# Substitutions in an antibody Fv modelled against acylphosphatase

Target, an acylphosphatase from Gammaproteobacteria: MSDRTVKVVVYGHVQGVGFRYFTMQQADQLGLKGHAINLADGSVEVLASGPRYAVTKLLEWLQQGPRTAQVERIVVDDVPMSLVTERGFRAG

Starting Fv, heavy chain (HC) then light chain (LC): VH: QVQLQQSGAELARPGASVKLSCKATGYTFTSNEMQWVKQRPGQGMEWIGAINPGKGFTRYTQKFKGKATLTADKSSSTAFMQLRSLASEDSAVYYCAREPFLRGFNYLDYWGQGTTLTVSS VL: QAVVTQESALTTSPGETVTLTCRSSTGAVTSHNSANWVQEKPDHLFTGLIGGTTNRIPGVPARFSGSLIGDKAALTITGAQTEDEAIYFCALLSGRYVVFGGGTKLTVL

The site lies mainly on target strands, spanning Q70 to D78 along with R4, K7, V9, Y11 and L39, and extends to helical L59, Q63 and Q64. Antibody residues are marked HC or LC, and unmarked residues are the target's. Numbering is sequential along each chain.

At the start, HC E33 and HC E99 form salt bridges with R73, despite the like charge of HC R59 beside it. HC K55 hydrogen-bonds to the backbone of Q63 and V71, and HC N106 to that of I74 and V76. HC F57 rests against E72, while the LC reaches K7, Y11, E72, V75 and D77.

All structures, and all gains, losses and neutral effects, are computed rather than measured. Each round is compared with the baseline, the best design up to that point.

## Round 1

For R to N at HC position 103 with F to L at HC position 105, predicted binding is lower. In CDR-H3, HC R103 has no consistent contact and HC F105 only grazes V76; both replacements graze R4 instead. HC F101 gains contact with L59 and the LC G95 backbone bonds to R73, but the backbone hydrogen bond from HC G104 to R4 disappears. The loop may settle less favorably, though this round cannot separate the substitutions. Neither is kept.

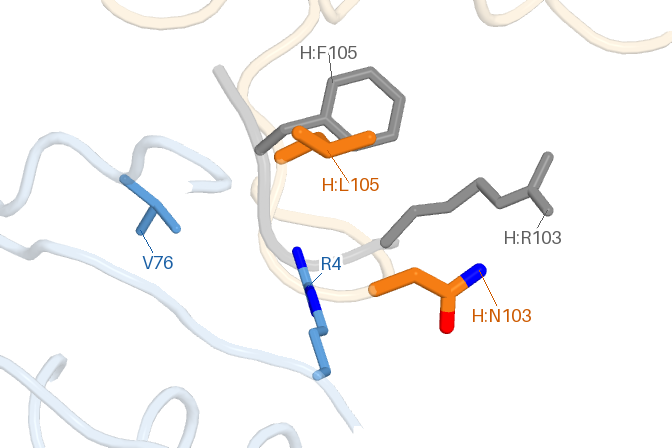
HC R to N at 103 and F to L at 105 with target R4 and V76, showing old side chains in gray, new ones in orange and target residues in blue. Only one of the repeated predictions is pictured each time, with dashes for its possible hydrogen bonds; the discussion ignores those that don't recur across predictions.

## Round 2

Change: R to N at HC position 103, alone. Predicted hold on the target: looser. The asparagine again brushes R4. HC F101 and HC F105 gain packing against L59 and R4, while hydrogen bonds from HC N106 to V76 and from LC H32 to D77 are lost. The arginine may support the loop's arrangement without a lasting contact of its own, and it stays.

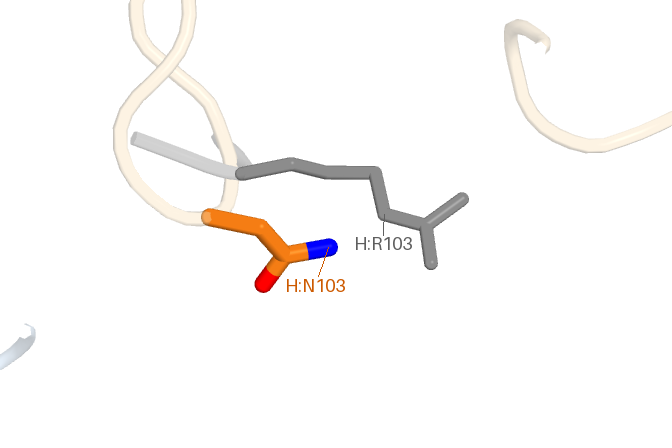
HC R to N at 103, with no target residue near enough to draw.

## Round 3

Entry for G to I at LC position 95. Predicted verdict: impaired binder. The CDR-L3 glycine lightly touches Y11 and V75. Isoleucine lies against V9, Y11, R73, I74 and V75, and both its backbone and that of LC S94 bond to R73. However, LC H32 loses its hold on K7 and its hydrogen bond to D77. The added bulk plausibly shifts the LC at CDR-L1's expense. Glycine stays.

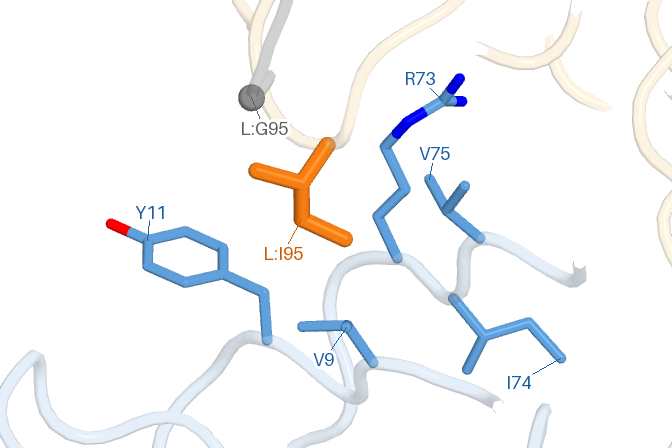
LC G to I at 95 with target V9, Y11, R73, I74 and V75, the old binder overlaid on the new pose.

## Round 4

For S to D at HC position 31 with Y to S at HC position 107, predicted binding is higher. Neither position, in CDR-H1 and CDR-H3 respectively, makes lasting target contact before or after. Elsewhere, the HC F101 backbone gains a hydrogen bond to Q63 and LC S31 settles against D77, while LC H32 releases K7. An indirect effect on loop placement is plausible, but neither substitution can take the credit alone. Both enter the baseline.

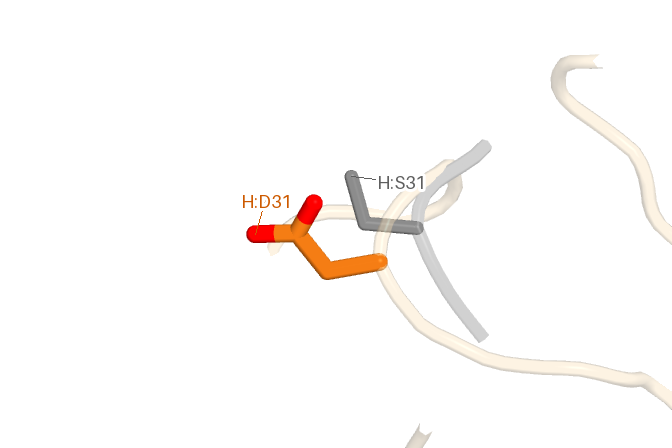
HC S to D at 31, with no target residue within drawing range.

## Round 5

Change: S to Q at LC position 34. Modelled hold on the target: much looser. The CDR-L1 serine skims V75, V76 and D77, whereas glutamine hydrogen-bonds to the V76 backbone. LC S31 trades packing against D77 for a hydrogen bond, and HC F101 loses its backbone bond to Q63. The longer side chain may prop the partners out of their preferred fit. Serine is retained.

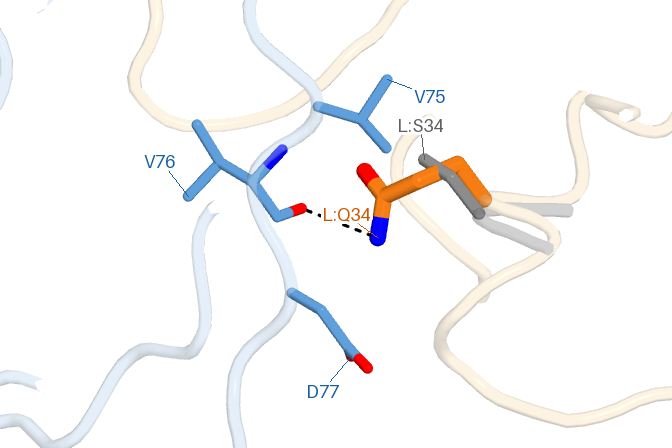
LC S to Q at 34 beside target V75, V76 and D77.

## Round 6

Entry for F to L at HC position 101. Predicted verdict: improved binder. Both residues lie against Q63 and bond to it through their backbone, and LC H32 now gains packing against D77. The smaller, more flexible leucine may fit beside the target helix more easily than a ring, although the local contacts do not distinguish them. Leucine is carried forward.

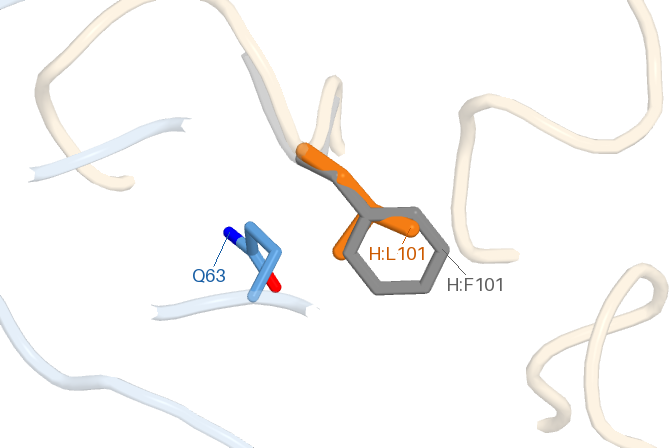
HC F to L at 101 next to target Q63.

## Round 7

For V to T at LC position 98, computed binding is higher. Neither residue holds a target contact from this CDR-L3 position. The LC S94 backbone gains a hydrogen bond to R73, while packing is lost between HC L101 and Q63, LC H32 and D77, and LC R96 and Y11. Threonine resembles valine in shape but adds a hydroxyl, which may subtly reposition the loop. It joins the baseline.

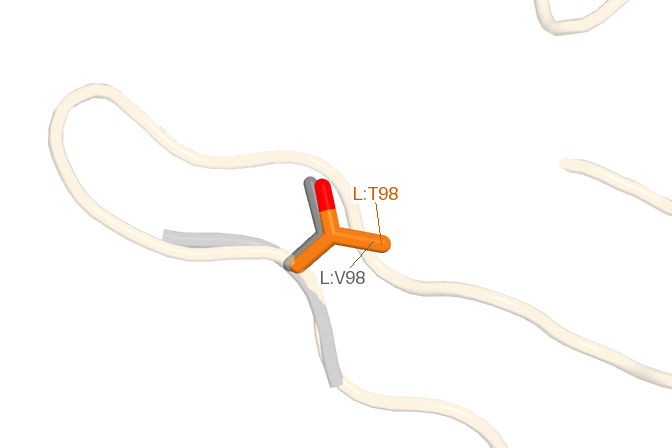
LC V to T at 98, with no target residue close enough to appear.

## Round 8

Change: N to A at LC position 33. Predicted hold on the target: neither tighter nor looser. Both residues only graze V75 from CDR-L1, and LC H32 loses contact with V9. The amide seems to contribute little, but removing it brings no clear gain, so the baseline stands.

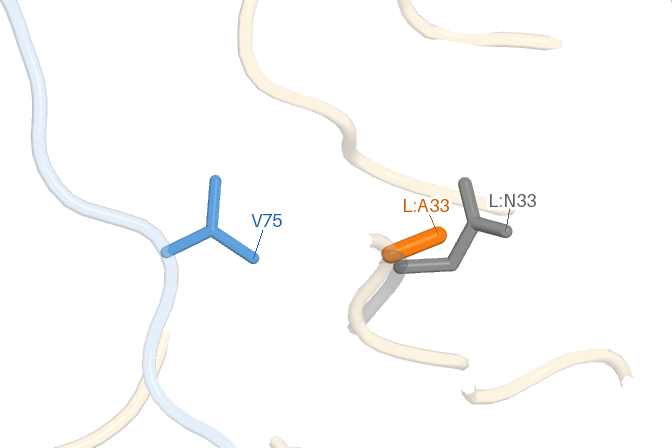
LC N to A at 33 near target V75.

## Round 9

Entry for L to F at HC position 101. Predicted verdict: impaired binder. The backbone bond to Q63 persists, and the ring restores packing against that residue. Extra contact therefore does not explain the outcome, but the preference for leucine agrees with round 6, now with LC T98 present. Leucine stays.

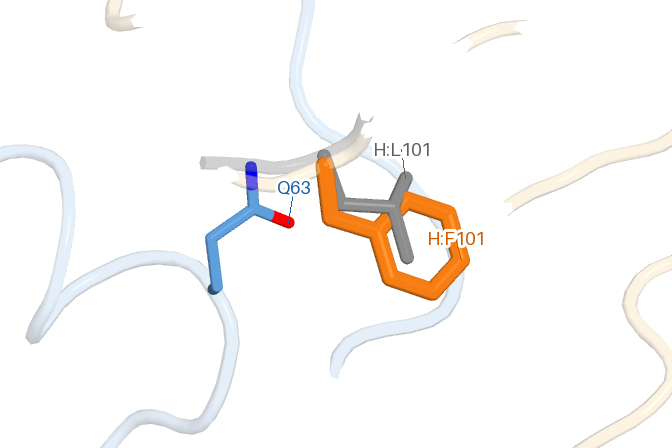
HC L to F at 101 alongside target Q63.

## Round 10

For S to A at LC position 94, predicted binding is lower. Serine's backbone bonds to R73, whereas alanine keeps no regular contact. New contacts from HC F57 to V71, HC L101 to Q63 and the LC H32 backbone to D77 evidently do not compensate. Since alanine has the same backbone groups, the hydroxyl may help by holding CDR-L3 in a bonding shape. Serine remains.

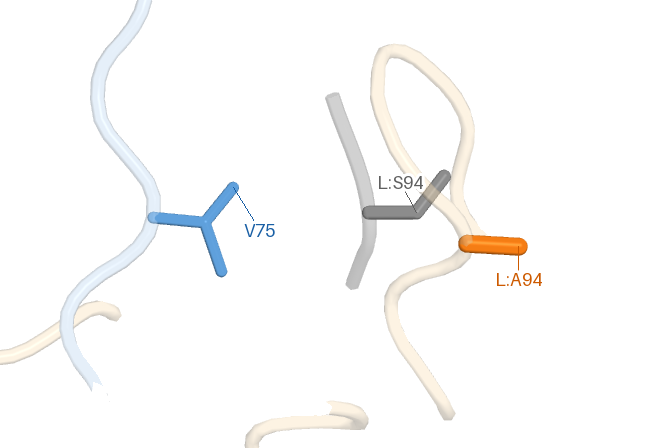
LC S to A at 94 with target V75.

## Round 11

Change: L to Y at LC position 93. Expected hold on the target: looser. In the baseline, leucine just brushes R73 and V75. Tyrosine presses against both and hydrogen-bonds to R73, while HC L101 and LC R96 regain Q63 and Y11. However, the neighboring LC S94 loses its backbone bond to R73, suggesting that the ring disturbs a better arrangement. The substitution is dropped.

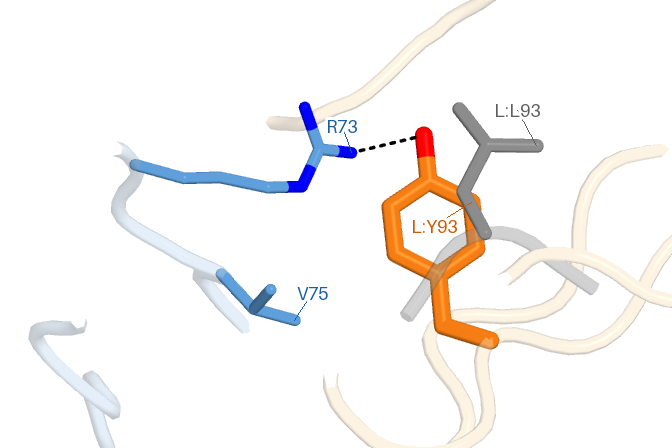
LC L to Y at 93 against target R73 and V75.

## Round 12

Entry for E to I at HC position 99. Predicted verdict: impaired binder. A CDR-H3 salt bridge to R73 gives way to a glancing contact. Hydrogen bonds from HC K55 to V71, HC L101 to Q63 and HC N106 to I74 also go, while HC N52 and HC K55 make new contacts with Q63 and HC L102 bonds to R4. The acid probably both anchors the pose and offsets the repulsion between R73 and HC R59. It is retained.

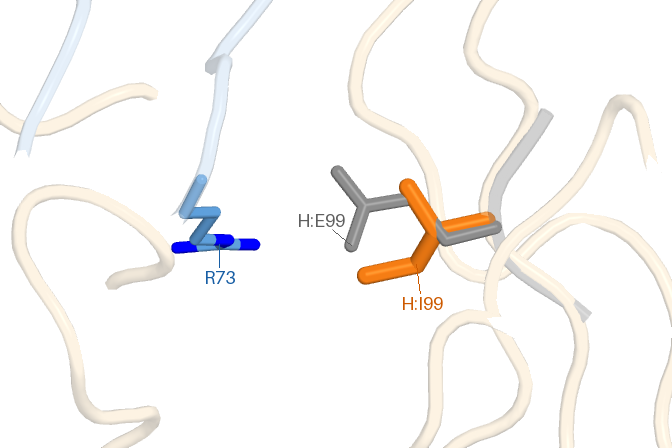
HC E to I at 99 with target R73, the old binder superposed on the new pose.

## Round 13

For L to R at HC position 102 with G to V at HC position 104, predicted binding is much lower. Leucine's light touch on Q63 vanishes with arginine. Valine lies against T56 and L59 but lacks glycine's backbone bond to R4. A branched residue could restrict the CDR-H3 turn, and added positive charge could be unwelcome near R4, but their effects cannot be separated. Neither is kept.

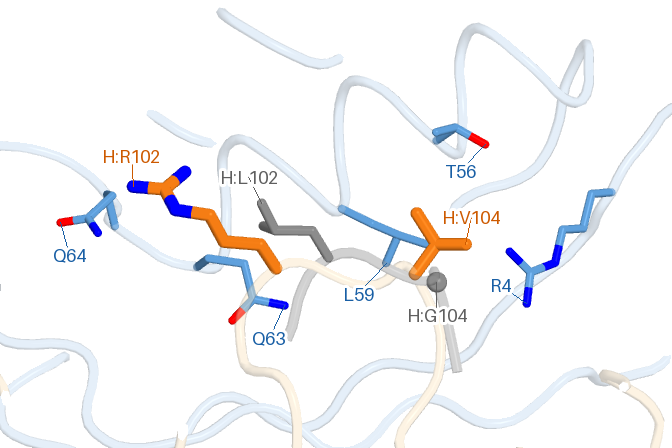
HC L to R at 102 and G to V at 104 with target R4, T56, L59, Q63 and Q64.

## Round 14

Change: K to V at HC position 55. Predicted hold on the target: much looser. Lysine reaches from CDR-H2 to the backbone of Q63 and V71, whereas short, nonpolar valine only skims Q64. Hydrogen bonds from LC N55 to D78 and LC S94 to R73 also disappear, although packing increases at Q63, V75 and Y11. Lysine's long reach and donor amine likely secure the whole pose. It stays.

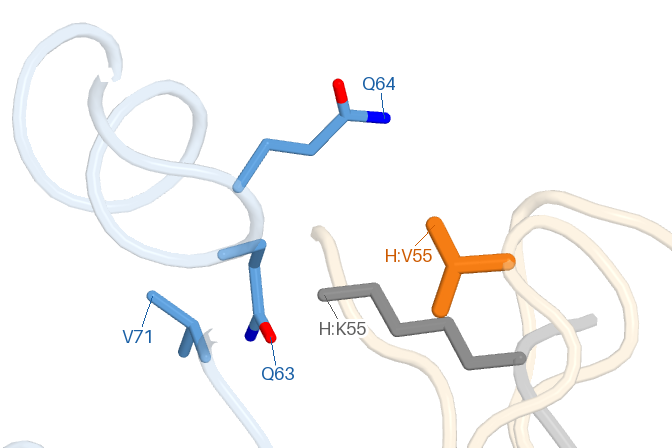
HC K to V at 55 with target Q63, Q64 and V71.

## Round 15

Entry for F to W at HC position 57. Predicted verdict: impaired binder. Tryptophan preserves the CDR-H2 contact with E72, extends to Q70 and hydrogen-bonds to the V71 backbone. LC R96 regains Y11, but LC S94 again loses its bond to R73. The larger ring may nudge the Fv out of position. Phenylalanine is retained.

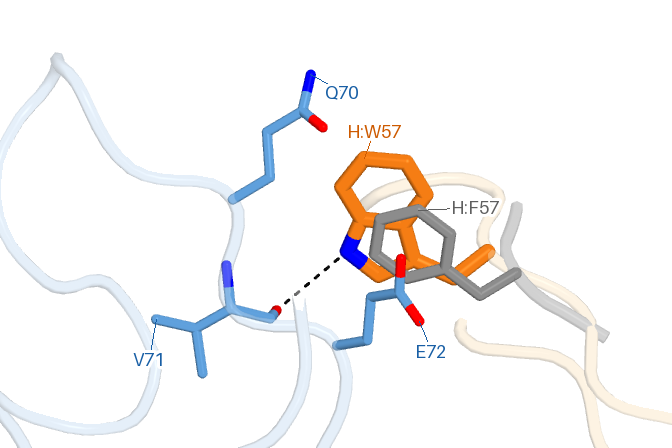
HC F to W at 57 beside target Q70, V71 and E72.

## The resulting design

The best design is the baseline from round 7: VH: QVQLQQSGAELARPGASVKLSCKATGYTFTDNEMQWVKQRPGQGMEWIGAINPGKGFTRYTQKFKGKATLTADKSSSTAFMQLRSLASEDSAVYYCAREPLLRGFNSLDYWGQGTTLTVSS VL: QAVVTQESALTTSPGETVTLTCRSSTGAVTSHNSANWVQEKPDHLFTGLIGGTTNRIPGVPARFSGSLIGDKAALTITGAQTEDEAIYFCALLSGRYTVFGGGTKLTVL

It carries S to D at HC position 31, F to L at HC position 101, Y to S at HC position 107 and V to T at LC position 98. Its interface is modelled with confidence, and its predicted binding is far better than that of the starting Fv.

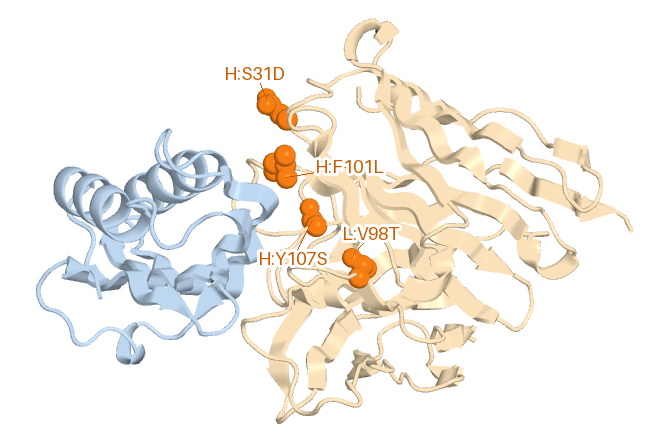
The final complex, with the target pale blue, the binder pale orange and side chains that differ from the start as orange spheres.

## What this target wants

The predictions favor acidic partners for R73, at HC E33 and HC E99, and polar side chains that reach the target backbone, at HC K55 and HC N106. Of these, only HC E99 and HC K55 are tested by substitution. Binder backbone bonds complete the network: HC L101 to Q63, HC G104 to R4 and LC S94 to R73. At the edge, LC S31 meets D77, LC H32 meets V9 and LC N55 bonds to D78.

The models prefer leucine to phenylalanine at HC 101, serine to alanine at LC 94 and arginine to asparagine at HC 103. Positions without direct contact also matter, as with LC T98 and the HC D31 and HC S107 pair.

The predictions argue against removing the charged anchors, changing HC L102 and HC G104 together to arginine and valine, or enlarging HC F57, LC S34, LC L93 or LC G95. Each enlargement tried at those last positions adds local contacts, yet costs hydrogen bonds elsewhere and lowers predicted binding.